The target is an SRPBCC family protein from Mycobacteriaceae.

Target sequence: MILFERSFAYTPTLIWQVMVDPDLWSLQTNGFRPEVGCQYRITHPAIMGTRLLGTGDCTVVAADPGRLLAVEFVGAVREGDPARWTISHGLAATDGGTTVLTTHLDGVDIHDQSERVLLRIVTDSTARSLHLLNERLHTRH

Starting binder sequence: MSLDEAADEAAKEFIKELKAEGLLEDLMDEGGEDGLYAYYYIWYRRKAEKGEIDWERAEELYDEVMRRILDRINQ

Modelled complex:
């Protein structure tokens, strides 16, 4: 599913440089590098009322500078199958001198209550990160 | 402050903020408890990131606060 689609008044190269800054993504705290095969872990409190344990194992599956960053997320659960999501951020330059950033999310089971809760959390966290990305682009330029 | 007192105060603060934003009824109507669990996690995470919650007690307070929120809402 498309989670966000947002235009920025900056080149794909410049957006990429800010986007891969480890401090941008509040859920990406330890060991992230924009390199295919990079593995890192996200930790958060267990979410009451869900089967989520509060850790997620992440693997970078695409890192094409100025074009695509994609991460596979595997969320630890008390029981059943883990949440297995792919989160991708694609960059495409427009003819008007802007760049469209599209955040795509794959693998969500909307029939799973725990995954619906996690979807709302990831939606908010991503929106905050995209806001911070825009702020950092303005500050650096 | 005791764990019980800290949890009660945090639960009151959370509910007060939801009511001030006009969100309580919307969250309960739209997603039932799913929306409430998600919003509470986001609210709690922001407090912790700002240093407003003691991380050493964060997991223990998190569950206790949510339990008290549910009790107050379901009365």
């Amino acid at each position: 599913m498309i989670l966000f689609e947002r235009s920025f008044a900056y080149t794909p190269t410049l957006i990429w440089q800010v986007m891969v800054d480890p401090d941008l993504w509040s859920l990406q705290t330890n060991g992230f590098r924009p390199e295919v095969g990079c593995q890192y872990r996200i930790t958060h409190p267990a979410i009451m009322g869900t089967r989520l344990l509060g850790t997620g194992d992440c693997t970078v599956v695409a890192a094409d500078p100025g074009r695509l960053l994609a991460v596979e997320f595997v969320g630890a659960v008390r029981e059943g199958d883990p949440a297995r999501w792919t989160i991708s951020h694609g960059l495409a330059a427009t003819d008007g001198g802007t760049t469209v950033l599209t955040t795509h999310l794959d693998g969500v089971d909307i029939h799973d209550q725990s995954e619906r809760v996690l979807l709302r959390i990831v939606t908010d966290s991503t929106a905050r990160s995209l806001h911070l990305l825009n702020e950092r682009l303005h500050t650096r330029h | 402050m005791s764990l019980d007192e800290a949890a009660d105060e945090a639960a009151k603060e959370f509910i007060k903020e939801l009511k001030a934003e006009g969100l309580l009824e919307d969250l309960m109507d739209e997603g039932g408890e799913d929306g409430l669990y998600a919003y509470y996690y986001i609210w709690y995470r922001r407090k912790a990131e700002k240093g407003e919650i003691d991380w050493e007690r964060a997991e223990e307070l998190y569950d206790e606060v949510m339990r008290r929120i549910l009790d107050r809402i379901n009365q």

All structures and binding outcomes here are computed predictions, not measurements.

## Variant 1

What happens if we change the binder's aspartate 34 to glutamine and arginine 67 to isoleucine? Our template, the starting design, has no reliable placement on the target, so neither residue has known partners.

Removing these two charges is expected to hurt. The placement stays uncertain, leaving no contacts to explain why.

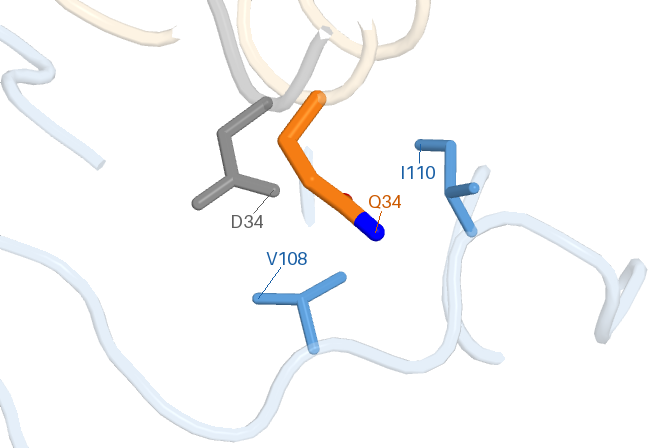
Aspartate 34 to glutamine near target Val108 and Ile110, with the old side chain overlaid in gray, the new in orange and target residues in blue. Dashes in these pictures mark polar contacts in a single prediction; the discussion ignores those that don't recur across predictions.

## Variant 2

How about glycine 31 to serine, glycine 35 to alanine and tyrosine 62 to glutamate, again without known partners?

The trio is expected to hurt. Alanine generally suits a helix better than glycine does, but no dependable binding mode emerges.

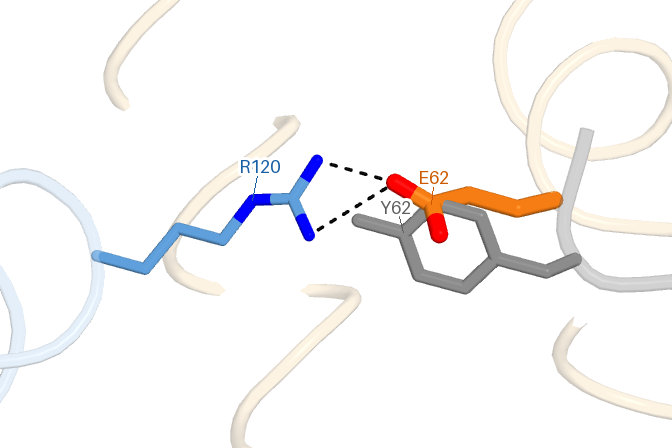
Tyrosine 62 to glutamate, with target Arg120.

## Variant 3

Suppose we take aspartate 34 to tyrosine and arginine 45 to lysine, neither yet placed against the target?

This is expected to hurt binding. The arrangement remains unresolved, so the cause is unclear and the starting design remains the template.

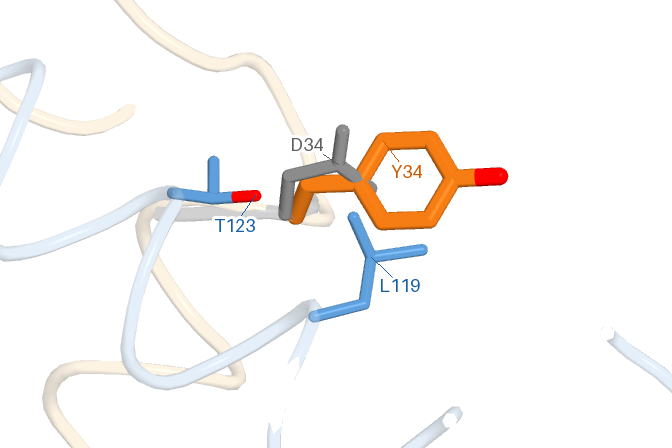
Aspartate 34 to tyrosine, with target Leu119 and Thr123.

## Variant 4

What of tryptophan 43 to phenylalanine and alanine 48 to tyrosine, both in the binder's third helix and without established contacts?

The pair is expected to help, and becomes the template. The binder now has a credible placement, with Tyr48 against the target's Pro45 and Phe43 making no lasting contact. Aromatic rings stack well on proline, which may explain the gain, though neither substitution is tested alone.

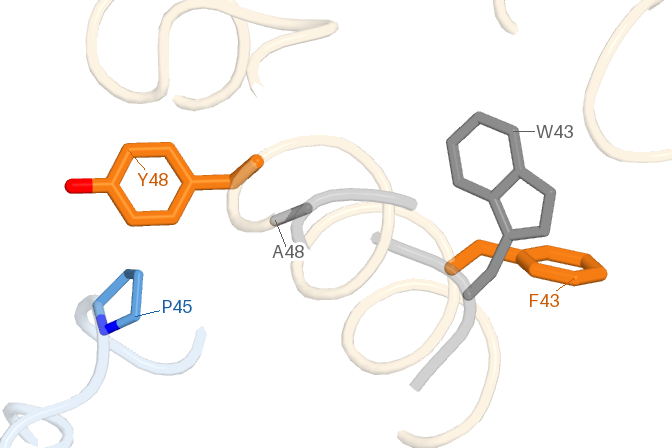
Alanine 48 to tyrosine and tryptophan 43 to phenylalanine, with target Pro45.

## Variant 5

What follows from tyrosine 41 to phenylalanine and arginine 46 to lysine? Tyr41 hydrogen-bonds to the backbone of target Pro45 and touches target Ile47 and Ile121. Arg46 forms a salt bridge with target Asp124 while lying against the like-charged target Arg128.

Though conservative, these substitutions are expected to hurt, and the placement becomes doubtful. Phenylalanine lacks the hydrogen-bonding hydroxyl and lysine has less reach than arginine; either could matter.

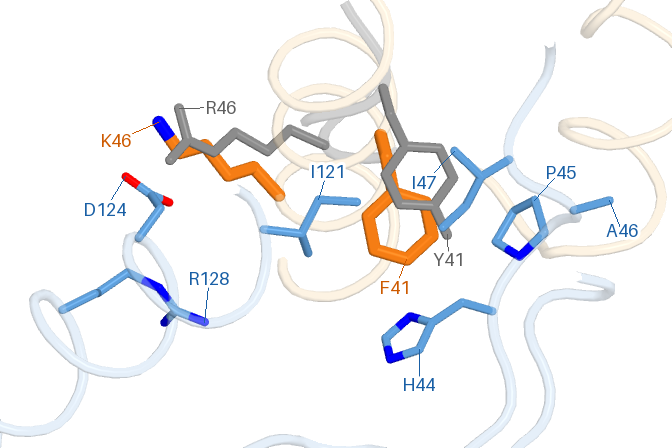
Tyrosine 41 to phenylalanine and arginine 46 to lysine, with target Pro45, Ile47, Ile121, Asp124 and Arg128.

## Variant 6

Where do glutamate 30 to glutamine and alanine 38 to serine lead? Both original residues meet the target's Arg120, Glu30 through a salt bridge and Ala38 through packing.

They are expected to hurt badly, leaving no trustworthy complex. Arg120 may need both an opposite charge for its tip and a small nonpolar neighbor for its stem.

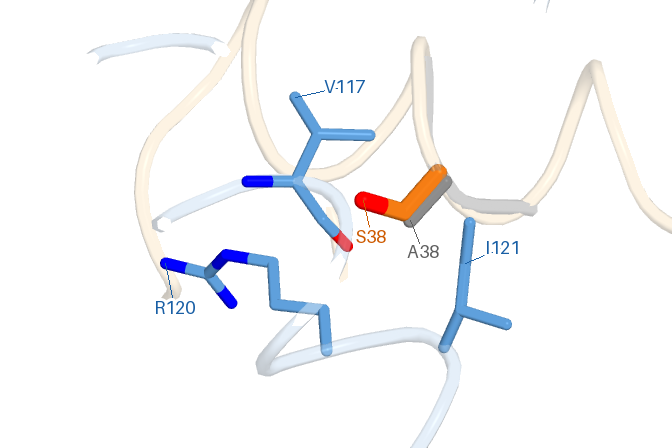
Alanine 38 to serine, overlaid on the template's complex with target Val117, Arg120 and Ile121.

## Variant 7

And aspartate 34 to glycine with glutamate 59 to glutamine? Asp34 rests against target Arg116 and pairs with its charge, while Glu59 touches target Met48.

This variant is expected to hurt considerably, and its position is uncertain. Glycine cannot form the salt bridge and tends to loosen helices, so it is the likelier cause.

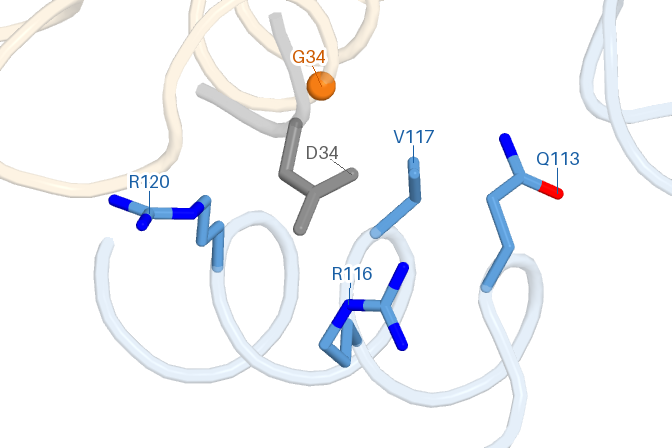
Aspartate 34 to glycine, overlaid on the template's complex with target Gln113, Arg116, Val117 and Arg120.

## Variant 8

What would glutamate 30 to tyrosine and tyrosine 40 to isoleucine do? Glu30 pairs with target Arg120, and Tyr40 leans on target Met48.

The combination is expected to hurt, with no clear docking. Losing the negative charge beside Arg120 is again a plausible reason, although isoleucine may also fit poorly.

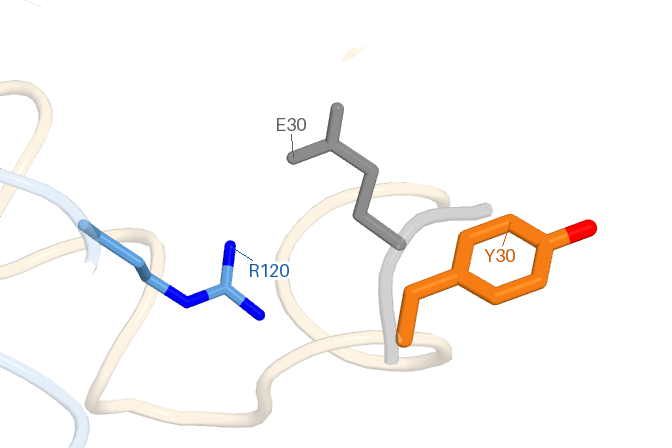
Glutamate 30 to tyrosine, with target Arg120.

## Variant 9

Now consider tyrosine 37 to tryptophan and alanine 38 to valine, where the originals touch target Val117 and Arg120, respectively. What do larger side chains do here?

They are expected to hurt severely. The binder loses its defined placement, perhaps because the added bulk crowds the target's helix.

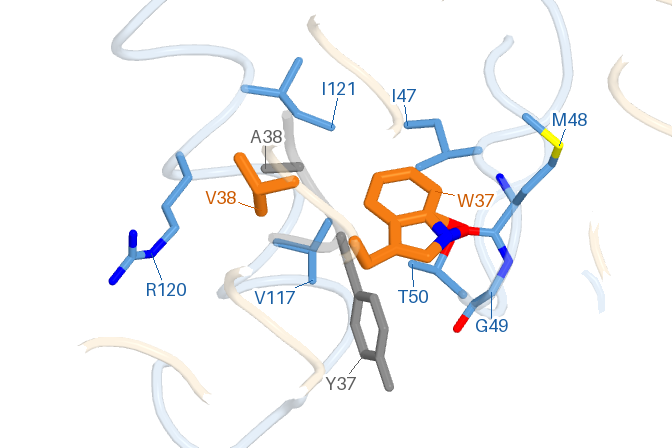
Tyrosine 37 to tryptophan and alanine 38 to valine, with target Gly49, Val117, Arg120 and Ile121.

## Variant 10

How does the binder take aspartate 34 to tryptophan and tyrosine 40 to valine? Asp34 supplies the salt bridge to target Arg116, and Tyr40 contacts target Met48.

The change is expected to hurt greatly, and no convincing complex remains. Tryptophan and glycine at 34 differ enormously in size but both lack charge, suggesting that the acid matters. Valine may share the blame.

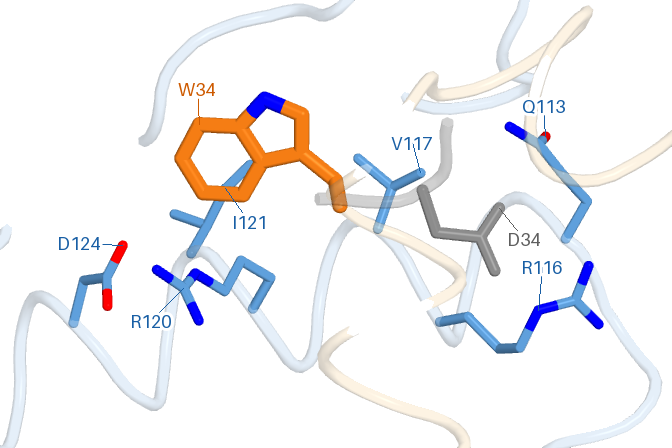
Aspartate 34 to tryptophan, with target Gln113, Arg116, Val117 and Arg120.

## Variant 11

What if we combine tyrosine 39 to phenylalanine, arginine 46 to lysine and glutamate 59 to proline? Tyr39 grazes target Asp124, Arg46 pairs with it near target Arg128, and Glu59 meets target Met48.

Together they are expected to hurt substantially, leaving the docking unsettled. Proline may distort the fourth helix where it faces Met48, though Lys46 has now appeared in two setbacks.

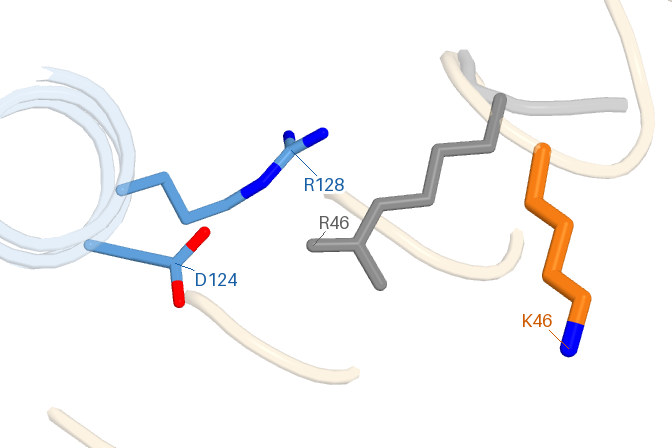
Arginine 46 to lysine, overlaid on the template's complex with target Asp124 and Arg128.

## Variant 12

How do glutamate 30 to lysine and tyrosine 41 to arginine fare? Glu30 pairs with target Arg120; Tyr41 bonds to target Pro45 and contacts target Ile47 and Ile121.

These are expected to hurt sharply, with no dependable placement. Lysine probably repels Arg120, while arginine would bring a charge between two greasy isoleucines.

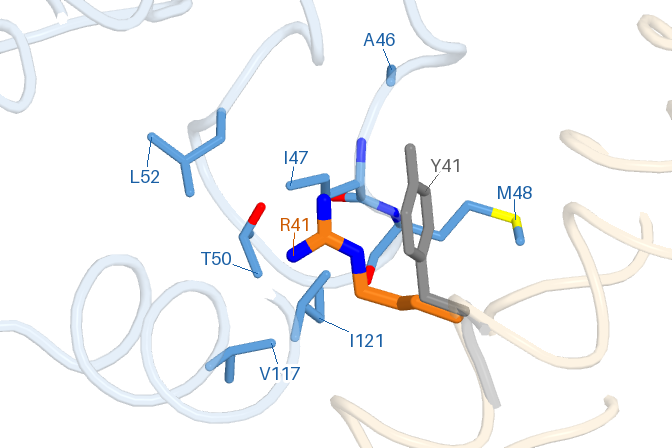
Tyrosine 41 to arginine, overlaid on the template's complex with target Ile47, Met48, Val117 and Ile121.

## Variant 13

What comes of glutamate 33 to glycine and tyrosine 62 to phenylalanine? Glu33 sits in a loop without regular target contact, and Tyr62 lies against target Met48 and Gly49.

This pair is expected to help greatly, and gives us a new template. Phe62 keeps both contacts, and Gly33 adds none. The binder's Tyr37 gains target Gly49, while its Arg45 loses a hydrogen bond to target Ser125. A less polar ring may suit Met48, or glycine may ease the binder's turn; we cannot separate the two.

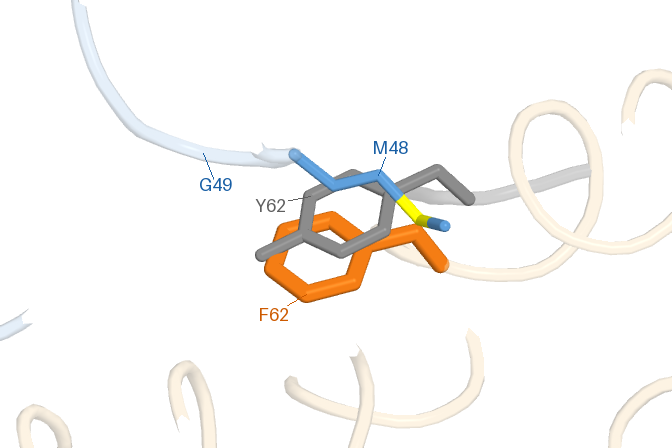
Tyrosine 62 to phenylalanine, with target Met48 and Gly49.

## Variant 14

Next, what about tyrosine 40 to glycine and phenylalanine 62 to arginine? Both rings touch target Met48, and Phe62 also covers target Gly49.

Replacing them is expected to hurt a great deal. Gly40 makes no lasting contact, and Arg62 hydrogen-bonds to the backbone of target Ala46. The binder's Tyr41 trades its bond to target Pro45 for one to His44. Target Met48 gains binder Tyr37 but loses Trp55 and Glu59. The new bonds apparently cannot repay the lost nonpolar packing.

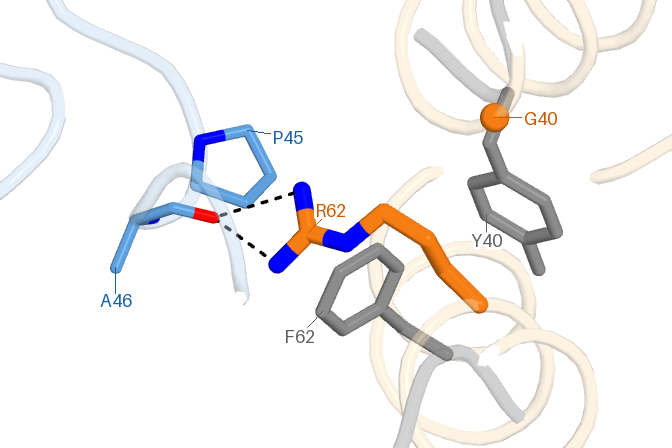
Phenylalanine 62 to arginine and tyrosine 40 to glycine, with target Pro45 and Ala46.

## Variant 15

What is the effect of alanine 58 to asparagine and phenylalanine 62 to valine? Ala58 just brushes target Met48, while Phe62 spans target Met48 and Gly49.

The substitutions are expected to hurt markedly, and the placement turns unreliable. Valine may be too short to replace the ring, and asparagine too polar beside methionine.

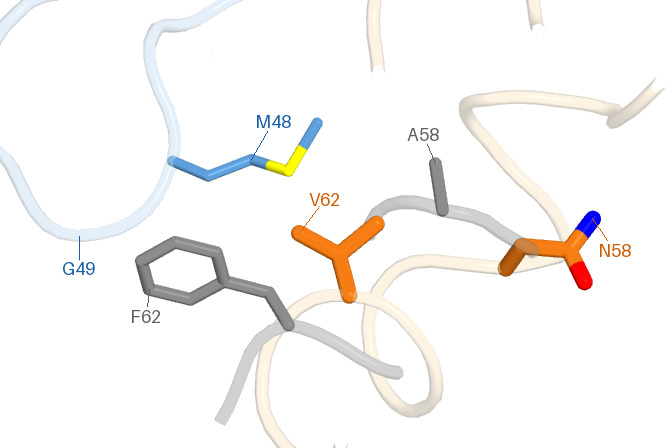
Phenylalanine 62 to valine and alanine 58 to asparagine, overlaid on the template's complex with target Met48 and Gly49.

## Variant 16

Where do tyrosine 39 to glutamate, tryptophan 55 to glutamate and aspartate 63 to proline take us? Tyr39 skims target Asp124, Trp55 contacts target Pro45 and Met48, and Asp63 has no regular partner.

The three are expected to help, and this becomes the template. Glu55 still touches target Pro45 and hydrogen-bonds to the backbone of target Ala46; Glu39 and Pro63 make no persistent contact. The binder's Tyr44 gains target Pro45 and Met48, and its Arg45 gains Pro45. Meanwhile, binder Tyr40 leaves Met48, Ile42 leaves Ile121, and Arg46 loses its salt bridge. A better fit around the target's loop may outweigh those losses, though no single substitution can be credited.

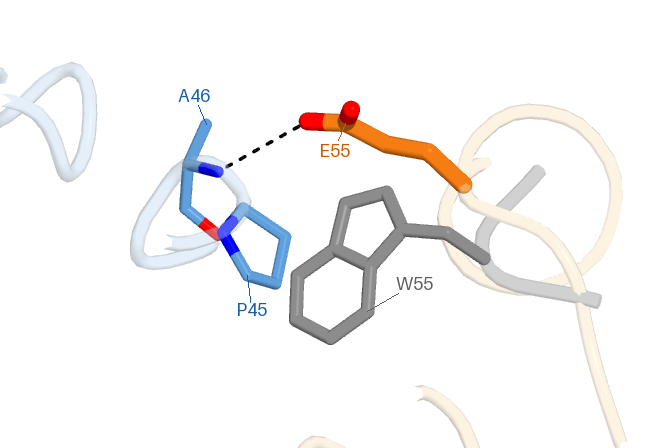
Tryptophan 55 to glutamate, with target Pro45 and Ala46.

## Variant 17

How about tyrosine 37 to leucine, arginine 45 to lysine and alanine 58 to valine? On the target, Tyr37 touches Gly49 and Val117, Arg45 touches His44 and Pro45, and Ala58 touches Met48.

This is expected to make little difference, so the template stays. Each replacement keeps those partners, suggesting that general packing suffices here. The binder's Tyr41 loses its backbone hydrogen bond, perhaps offset by new ones from its Tyr44 to the backbone of target Ala46 and Met48.

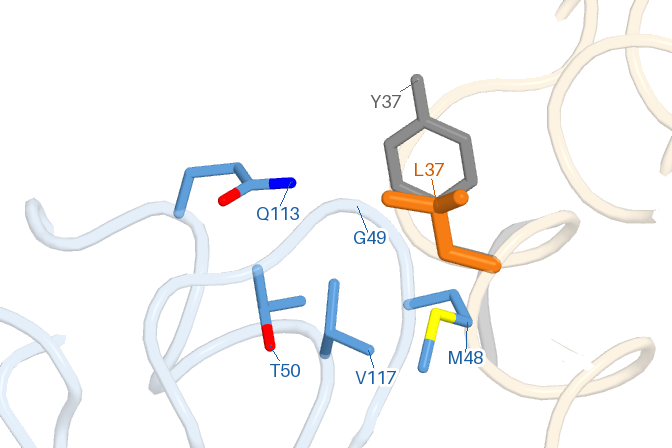
Tyrosine 37 to leucine, with target Met48, Gly49 and Val117.

## Variant 18

What do isoleucine 53 to leucine and leucine 61 to isoleucine change, when neither original residue keeps contact with the target?

They are expected to hurt. The replacements also stay clear of the target, yet binder Ala58 leaves target Met48, and binder Arg45 exchanges packing with target Pro45 for a hydrogen bond to Ser125. Altered packing within the binder may shift its helices.

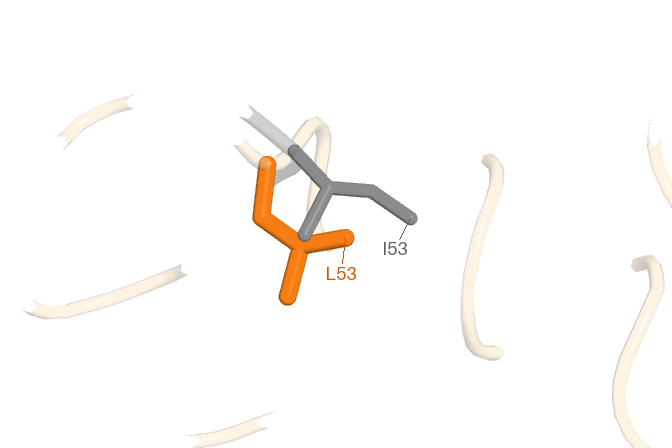
Isoleucine 53 to leucine, with no target residue close enough to show.

## What the predictions favor

Variant 16 is the best design, with a confidently modelled interface and far better predicted binding than the start. It carries the substitutions from variants 4, 13 and 16.

Final binder sequence: MSLDEAADEAAKEFIKELKAEGLLEDLMDEGGGDGLYAEYYIFYRRKYEKGEIDEERAEELFPEVMRRILDRINQ

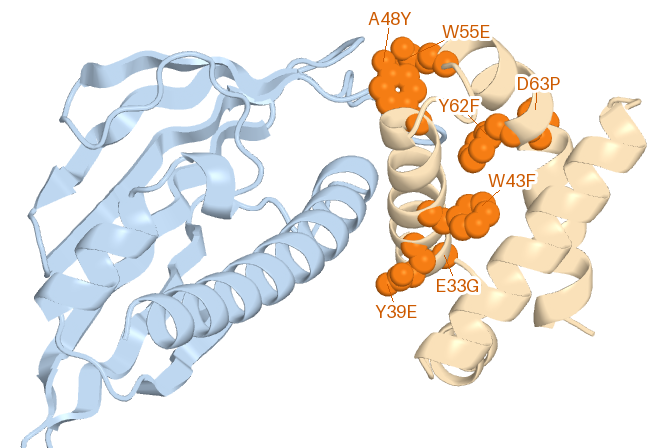
The final complex, with the target pale blue, the binder pale orange and substituted side chains as orange spheres.

Along the target's helix, the predictions favor acids at binder positions 30 and 34, facing Arg120 and Arg116. They also favor a small alanine at 38 and tyrosine or leucine at 37, against target Val117.

Around the target's loop, they favor mostly nonpolar cover: binder Tyr41, Tyr44, Tyr48 and the stem of Arg45 at Pro45, and binder Phe62, Ala58 and Glu59 at Met48. The binder's Tyr41 and Glu55 add hydrogen bonds to the loop's backbone.

They disfavor removing either acid, enlarging 37 and 38 together, introducing positive charge at 30, 41 or 62, shrinking the rings at 40 and 62, and disturbing the binder's internal packing. Since every variant changes several residues, each preference remains an inference.